Interviewer: The target is a riboflavin biosynthesis protein from Erysipelotrichales, possibly a single domain of it: METETLKLHEIKQSTQNYVVAIGFFDGLHLGHQALIREVLKVAKEKSLMPAVMTFPSHPLAVLNGVKTTSLTSLADRLDLLEAMGIEKVFLIDFNKEVAALSAQAFIDAYLMPNNVKHVVVGYDFRFGDHNKGDIHDLDHQSFALSVVDPIMYNKEEKVSSTFIKNLLTQGHIRDANRLLTRPFTIKGEVIHGKQRGRLMGYPTANVDYDHYFVPRRGVYGVKVKVKGQTYDGMANIGRNPTFDDIFKDSLEIYIFDFQDDIYGEMMDVYFYAFTRPEAVFKNMEELKARLDADALEVRELMKQF

The starting design is a 74-residue minibinder: ERKLSDYLWFMSKSEIKAELKFLKNEWEEEYNFYKEKYEEYIAKGVDENSKLMKYIRKEIEKYKKLLEDIKKFE

Computed backbone of the complex, before any changes:
Amino acid sequence: METETLKLHEIKQSTQNYVVAIGFFDGLHLGHQALIREVLKVAKEKSLMPAVMTFPSHPLAVLNGVKTTSLTSLADRLDLLEAMGIEKVFLIDFNKEVAALSAQAFIDAYLMPNNVKHVVVGYDFRFGDHNKGDIHDLDHQSFALSVVDPIMYNKEEKVSSTFIKNLLTQGHIRDANRLLTRPFTIKGEVIHGKQRGRLMGYPTANVDYDHYFVPRRGVYGVKVKVKGQTYDGMANIGRNPTFDDIFKDSLEIYIFDFQDDIYGEMMDVYFYAFTRPEAVFKNMEELKARLDADALEVRELMKQF
Amino acid sequence: ERKLSDYLWFMSKSEIKAELKFLKNEWEEEYNFYKEKYEEYIAKGVDENSKLMKYIRKEIEKYKKLLEDIKKFE
Repeated sequence: METETLKLHEIKQSTQNYVVAIGFFDGLHLGHQALIREVLKVAKEKSLMPAVMTFPSHPLAVLNGVKTTSLTSLADRLDLLEAMGIEKVFLIDFNKEVAALSAQAFIDAYLMPNNVKHVVVGYDFRFGDHNKGDIHDLDHQSFALSVVDPIMYNKEEKVSSTFIKNLLTQGHIRDANRLLTRPFTIKGEVIHGKQRGRLMGYPTANVDYDHYFVPRRGVYGVKVKVKGQTYDGMANIGRNPTFDDIFKDSLEIYIFDFQDDIYGEMMDVYFYAFTRPEAVFKNMEELKARLDADALEVRELMKQF
Repeated sequence: ERKLSDYLWFMSKSEIKAELKFLKNEWEEEYNFYKEKYEEYIAKGVDENSKLMKYIRKEIEKYKKLLEDIKKFE
């Protein structure tokens, strides 16, 4: 799969003809997959190259310096799109000059030079200056237009990245995974942490989750992949108030039946079940007793995954 | 002048509204957390000009501004 960064004023005329889905595609959930299926269908019917046009990062992170989180990294989105059969990804280098483009100016600068012959977007799609551009601006162009209906979670609620983030905030991991069609996954480097569980027989790997969305604080059943091998484990998400400079959630993984030094290794953490919210314990004996119970519960629970 | 919603391209109106509500809730949680930490450390006698207290004030001001901006666009 080919990836190209598009910078305003530097976009060259393409020799390939594309059908393009436009969106952010965070999570590549059921709703996004419906757009990708339409792209692949049109690509076959019209002999066009199937492509996606997206942003590498959240617009508010780029323009406002705000910490934002996502269900999927850019690398995750690219891997998932390739696995689905997309052959080209256009990454828009988003800045304030781009954000000020009229709907037509965006079309002329980004779609026309790339020989886009068919555009695929979701219902009530917005773009352009003051977000005033919509599907009517995409209609009556030299390209064809497909508008794809949302996938409904229930009678009133659409499947969306924000809806899935709300499920994860509530600890509803199984529902979130169903809408993603895969386990919610955090990929990160194993870093140094406090290792408080080590004294109680639960040595944990701390994972740098970077810009990933972090689910509800508590205890989870997980699978982890590290050094090419997959293990069952127990994850704890909690907040670390003891760092002088940094007050962020920690992701700590106890890997079952595992002894190896994995500091500095990359770990994939696959979330399967939420077992309990975080709790405050009276003393170390209570904490150890709860961790012992958690481990027994999670070991049994993870047999079904 | 532009609203935060003006930068949320490639989303539907309902998704923009939901995303801004979600971000607002996250920013309120962070703002309150840092406000509480500031008050806690002042009560403990931590130097207001320390690296830590400068960091906390910077985070408070950042989220305060984000919350002010999003309030204009509701």

How does it sit?

Designer: Every structure and outcome here is computed, not measured. The binder's opening loop sets Trp9 and Phe10 in a hydrophobic pocket that includes target Phe55, Phe106 and Phe127, while its backbone pairs with target Arg126. Its first helix runs past target Thr162 toward Arg239 and Phe247.

Interviewer: What does the opening round, p.Arg2Val/p.Met11Glu/p.Glu30Trp, do?

Designer: The predicted effect is strongly negative, so the start remains the baseline. Binder positions 2 and 30 lose their salt bridges to target Asp129 and Arg239, although binder Glu29 picks up the latter. Glu11 loses methionine's backbone bond to target Arg126 and only grazes its surroundings. Any of these could contribute.

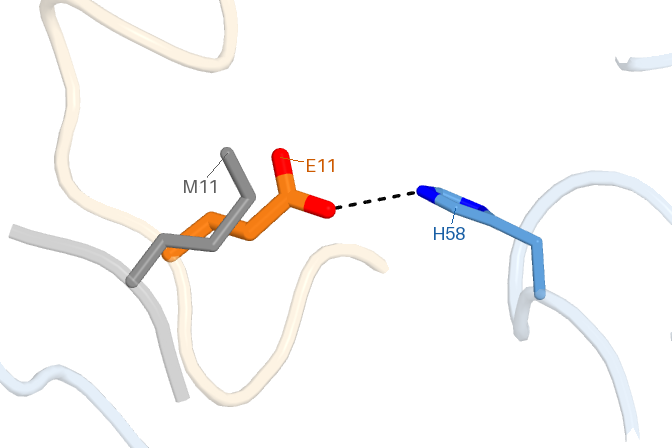
The p.Met11Glu substitution near target His58, with the old side chain gray, the new one orange and target residues blue. Dashes in these pictures mark polar contacts in a single prediction; the text counts only contacts that most of the models share.

Interviewer: And p.Trp27Ile/p.Glu30Lys/p.Phe33Val?

Designer: Negative in the prediction, and the baseline stays. Along the binder's first helix, Ile27 gives up tryptophan's contact with target Val66. Lys30 and Val33 touch target Phe247, but neither engages Arg239 as its predecessor does. Trading an acid for a base beside that arginine is a plausible cost, as is shrinking the aromatics.

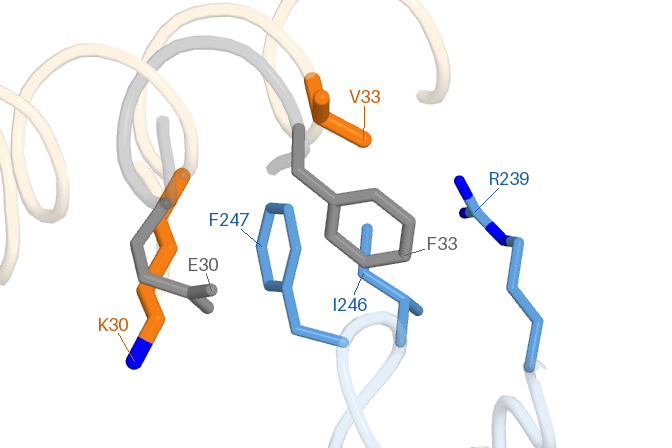
The p.Phe33Val and p.Glu30Lys substitutions with target Arg239, Ile246 and Phe247.

Interviewer: What about p.Lys13Ala/p.Glu19Tyr/p.Tyr55Asp?

Designer: The predicted effect is positive, and this becomes the baseline. Ala13, at the start of the first helix, removes a positive charge beside target Arg126 and pairs its backbone with target Asp124. Tyr19 loses glutamate's hydrogen bond to target Thr162, but keeps one to His58 and rests against that residue. In the second helix, Asp55 gives up only a faint contact. Less repulsion and better packing may both help, but this round cannot separate them.

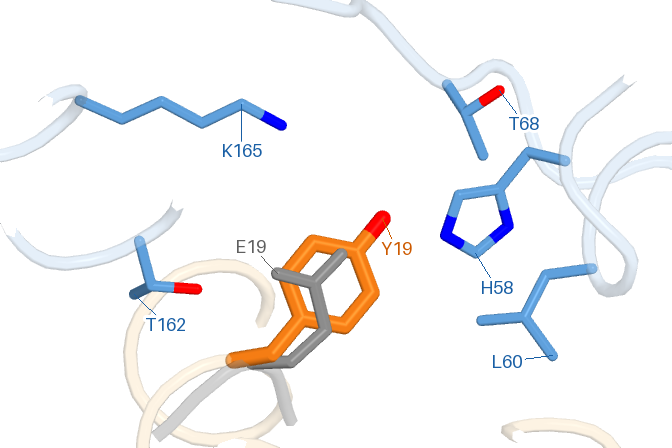
The p.Glu19Tyr substitution among target His58, Leu60, Thr68, Thr162 and Lys165.

Interviewer: How does p.Arg2Ile/p.Leu8Lys/p.Tyr34Glu fare?

Designer: Its predicted effect is heavily negative, and it is dropped. No reliable placement emerges, so I can only describe the old contacts. Binder Arg2 pairs with target Asp129, Leu8 lies against target Leu60, and Tyr34 against target Phe247. Putting charges against those hydrophobic residues could be costly, as could losing the salt bridge.

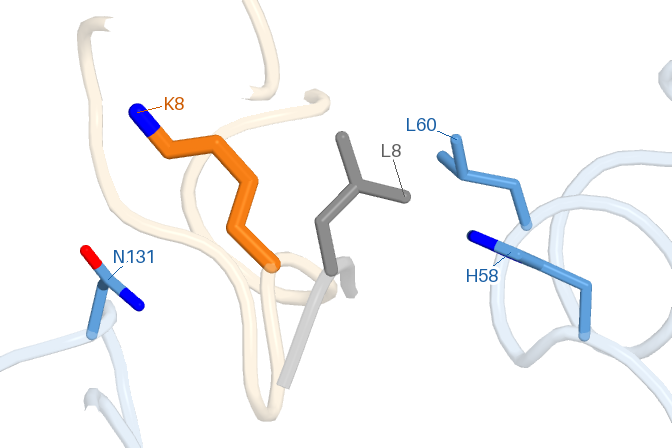
The p.Leu8Lys substitution with target His58, Leu60 and Asn131.

Interviewer: What comes of p.Leu4Arg/p.Phe10Leu/p.Tyr19Trp?

Designer: A large negative predicted effect, leaving the baseline in place. Binder Leu10 keeps the backbone bond to target Arg126 but no longer reaches Ile92, Phe106 or Phe127, which suggests an underfilled pocket. Arg4 merely brushes target Leu60, where leucine nestles. Trp19 contacts Leu60 but loses tyrosine's hold on target His58.

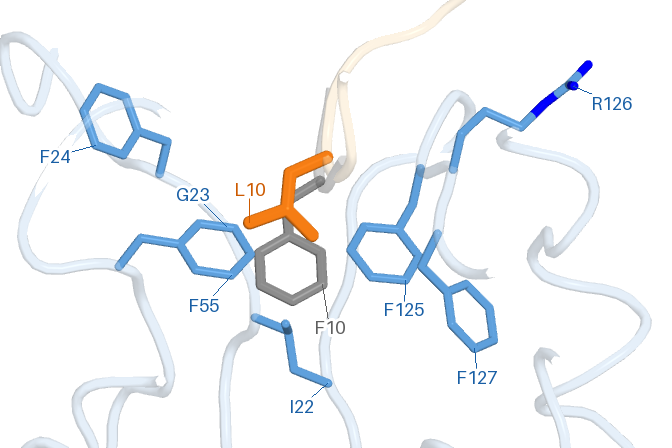
The p.Phe10Leu substitution among target Ile22, Gly23, Phe24, Phe55, Phe125, Arg126 and Phe127.

Interviewer: And p.Met11Phe/p.Ala18Leu?

Designer: Here the predicted effect is positive, and both substitutions join the baseline. In the binder's loop, Phe11 retains the backbone bond to target Arg126 and adds ring contacts with Phe24 and Pro59. In the helix, Leu18 meets target Thr162 and Phe163, where alanine only skims Thr162. Both seem to cover available nonpolar surface, though neither can be credited alone.

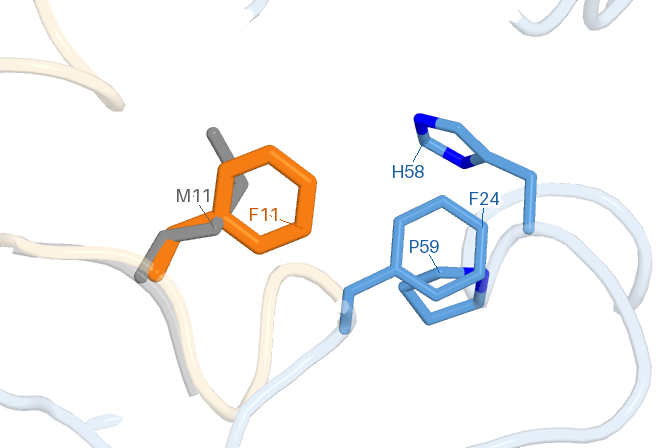
The p.Met11Phe substitution beside target Phe24, His58 and Pro59.

Interviewer: What happens with p.Ser12Gly/p.Tyr34Phe?

Designer: The predicted effect is about neutral, so neither is kept. Binder Gly12 loses serine's hydrogen bond to target Lys158 and its close fit with Asp124, while nearby binder backbone gains bonds to Asp124. Phe34 loses the bond to target Ile246's backbone but still lies against Ile246 and Phe247. Neither hydroxyl appears essential.

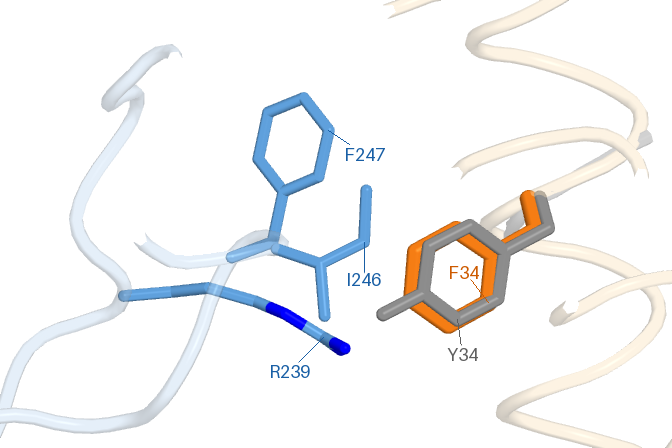
The p.Tyr34Phe substitution near target Arg239, Ile246 and Phe247.

Interviewer: How about p.Ser5Ala/p.Ile42Lys?

Designer: Essentially no predicted change, and the baseline stands. Binder position 5 bonds to target Asn131 through its backbone, which alanine does just as serine does. Position 42, in the first helix, has no lasting target contact with either side chain.

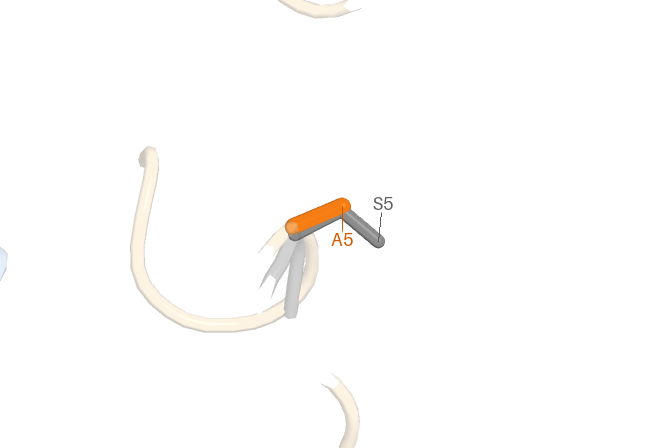
The p.Ser5Ala substitution, with no target residue close enough to be drawn.

Interviewer: And p.Ser12Gly/p.Val46Met/p.Asp47Ser?

Designer: The prediction is roughly level, and nothing carries forward. Binder positions 46 and 47, in the loop between helices, stay clear of the target before and after. Gly12 again gives up target Lys158. Binder Phe11 loses its backbone bond to target Arg126 but gains contact with His58, and binder Ser14 bonds to target Tyr123, perhaps compensating.

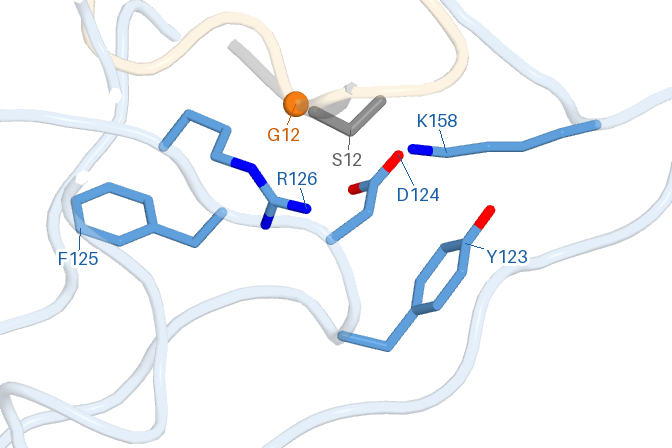
The p.Ser12Gly substitution with target Tyr123, Asp124, Phe125, Arg126 and Lys158.

Interviewer: What if they are paired as p.Ser5Ala/p.Tyr34Phe?

Designer: The predicted effect is neutral, with the baseline unchanged. Binder Ala5 keeps its backbone bond to target Asn131, and Phe34 keeps the ring contacts with target Ile246 and Phe247. With no other contacts shifting, this is cleaner evidence that Tyr34's hydrogen bond is dispensable.

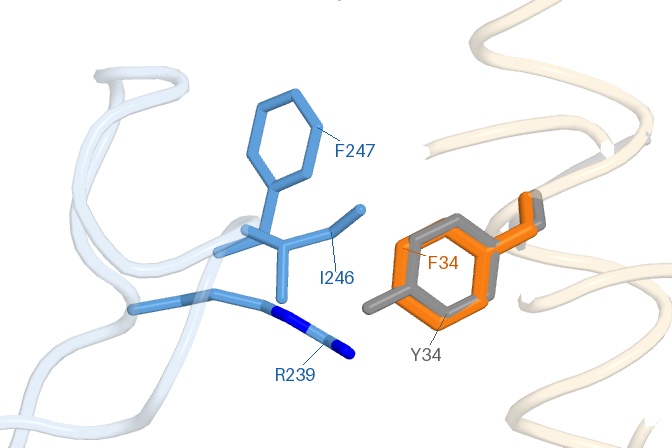
The p.Tyr34Phe substitution alongside target Arg239, Ile246 and Phe247.

Interviewer: What does p.Ser12Gly/p.Tyr34Phe/p.Phe73Asp give?

Designer: No appreciable predicted effect, so it is not adopted. Binder Gly12 and Phe34 shed the same hydrogen bonds as before. Position 73, at the binder's tail, does not engage the target as either residue. The opening loop trades some contacts for others with little net consequence.

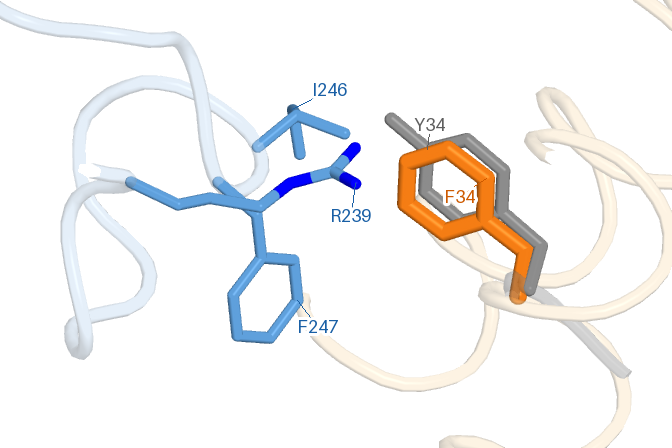
The p.Tyr34Phe substitution, shown with target Arg239, Ile246 and Phe247.

Interviewer: And p.Ser12Gly/p.Val46Met/p.Leu52Met?

Designer: The baseline stays, as the predicted effect is close to neutral. Neither new methionine, in the connecting loop or the second helix, holds a target contact, and nor do the residues they replace. Around binder Gly12, bonds to target Lys158 and Arg126 give way to bonds with Tyr123 and Asp124.

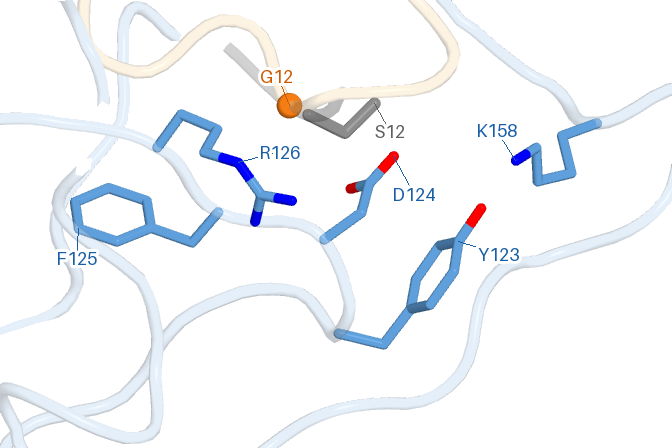
The p.Ser12Gly substitution near target Tyr123, Asp124, Phe125, Arg126 and Lys158.

Interviewer: Where does p.Arg2Tyr/p.Ile16Asn land?

Designer: On the negative side in the prediction, and it is set aside. Binder Tyr2 still touches target His130, but replaces the salt bridge to Asp129 with a hydrogen bond and loses Ala100. In the helix, Asn16 no longer leans on target Arg126 as isoleucine does. Either the lost charge pairing or the lost packing could account for it.

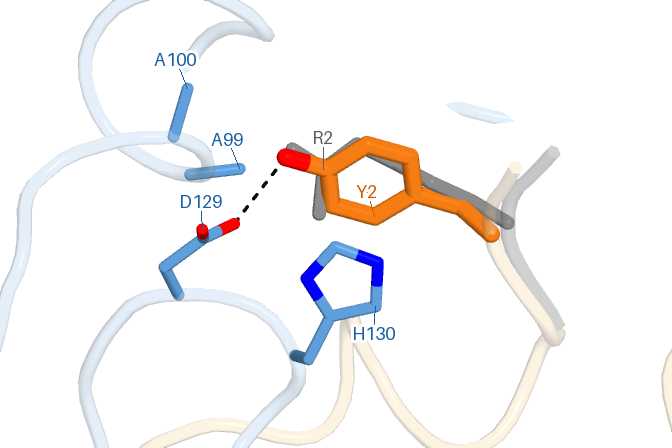
The p.Arg2Tyr substitution with target Ala99, Ala100, Asp129 and His130.

Interviewer: What about p.Tyr19Asn/p.Leu23Asn?

Designer: The predicted effect is sharply negative, so the baseline holds. Binder Tyr19 by now spans target His58, Leu60 and Thr162, whereas the short Asn19 offers only a hydrogen bond to Thr162. Asn23 loses leucine's light touch on Leu60. Losing the ring seems the likelier cause, though the substitutions come together.

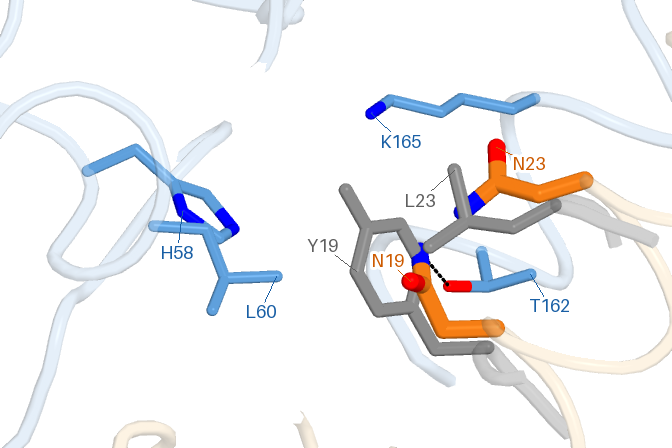
The p.Tyr19Asn and p.Leu23Asn substitutions near target His58, Leu60, Thr162 and Lys165.

Interviewer: And p.Glu1Ile/p.Phe10Ile/p.Glu15Ala?

Designer: Strongly negative in the prediction, and not kept. Binder Ile10, like leucine earlier, falls short of target Ile92, Phe106 and Phe127. Ala15 loses glutamate's hydrogen bonds to the backbone of target Ser161 and Thr162 and to the Thr162 side chain. Position 1 just grazes target His130 either way, so the other substitutions are the likelier causes.

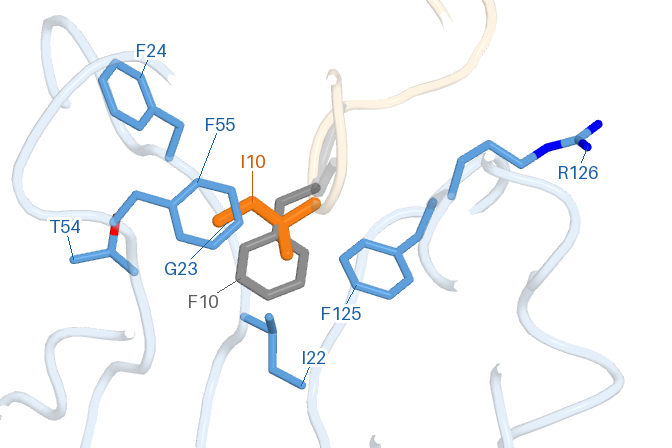
The p.Phe10Ile substitution among target Ile22, Gly23, Phe24, Thr54, Phe55, Phe125 and Arg126.

Interviewer: Which design comes out best overall?

Designer: The one carrying p.Met11Phe/p.Lys13Ala/p.Ala18Leu/p.Glu19Tyr/p.Tyr55Asp. Its predicted effect relative to the start is strongly positive, and its interface is modelled with confidence.

Its sequence is: ERKLSDYLWFFSASEIKLYLKFLKNEWEEEYNFYKEKYEEYIAKGVDENSKLMKDIRKEIEKYKKLLEDIKKFE

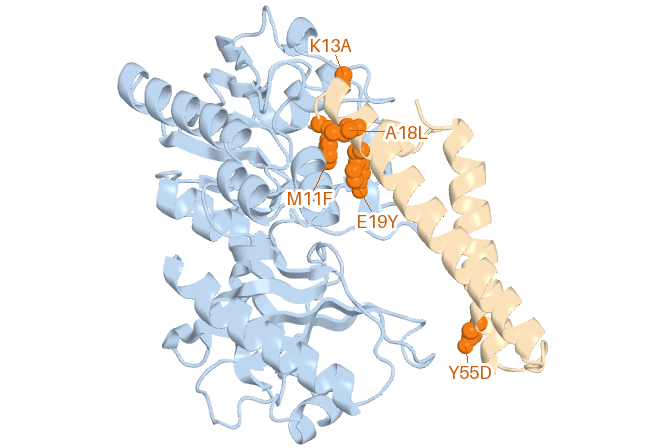
The whole final complex, with the target pale blue, the binder pale orange and side chains that differ from the start as orange spheres.

Interviewer: So what does this target want from a binder?

Designer: The predictions favor an aromatic loop: Trp9, which is never varied, and Phe10 in the pocket, with Phe11 against target Phe24 and Pro59. Around it, they favor binder Arg2 opposite target Asp129 and a hydrophobic Leu8 against Leu60. Along the helix, they favor a small, uncharged residue at 13, Glu15 bonding to target Ser161 and Thr162, nonpolar side chains at 16 and 18, and Tyr19 against target His58. Further on, they favor an acid at 30 for target Arg239 and rings at 33 and 34 for Phe247. The hydroxyls at binder positions 5, 12 and 34 look optional, and changes away from the interface alone offer no evident gain.

Most of this is inferred from grouped substitutions. With that caution, the predictions argue against smaller aliphatic residues at 10, charges at 8, 11 or 34, replacing Tyr19 with tryptophan or asparagine, and giving up the salt bridges at 2 and 30.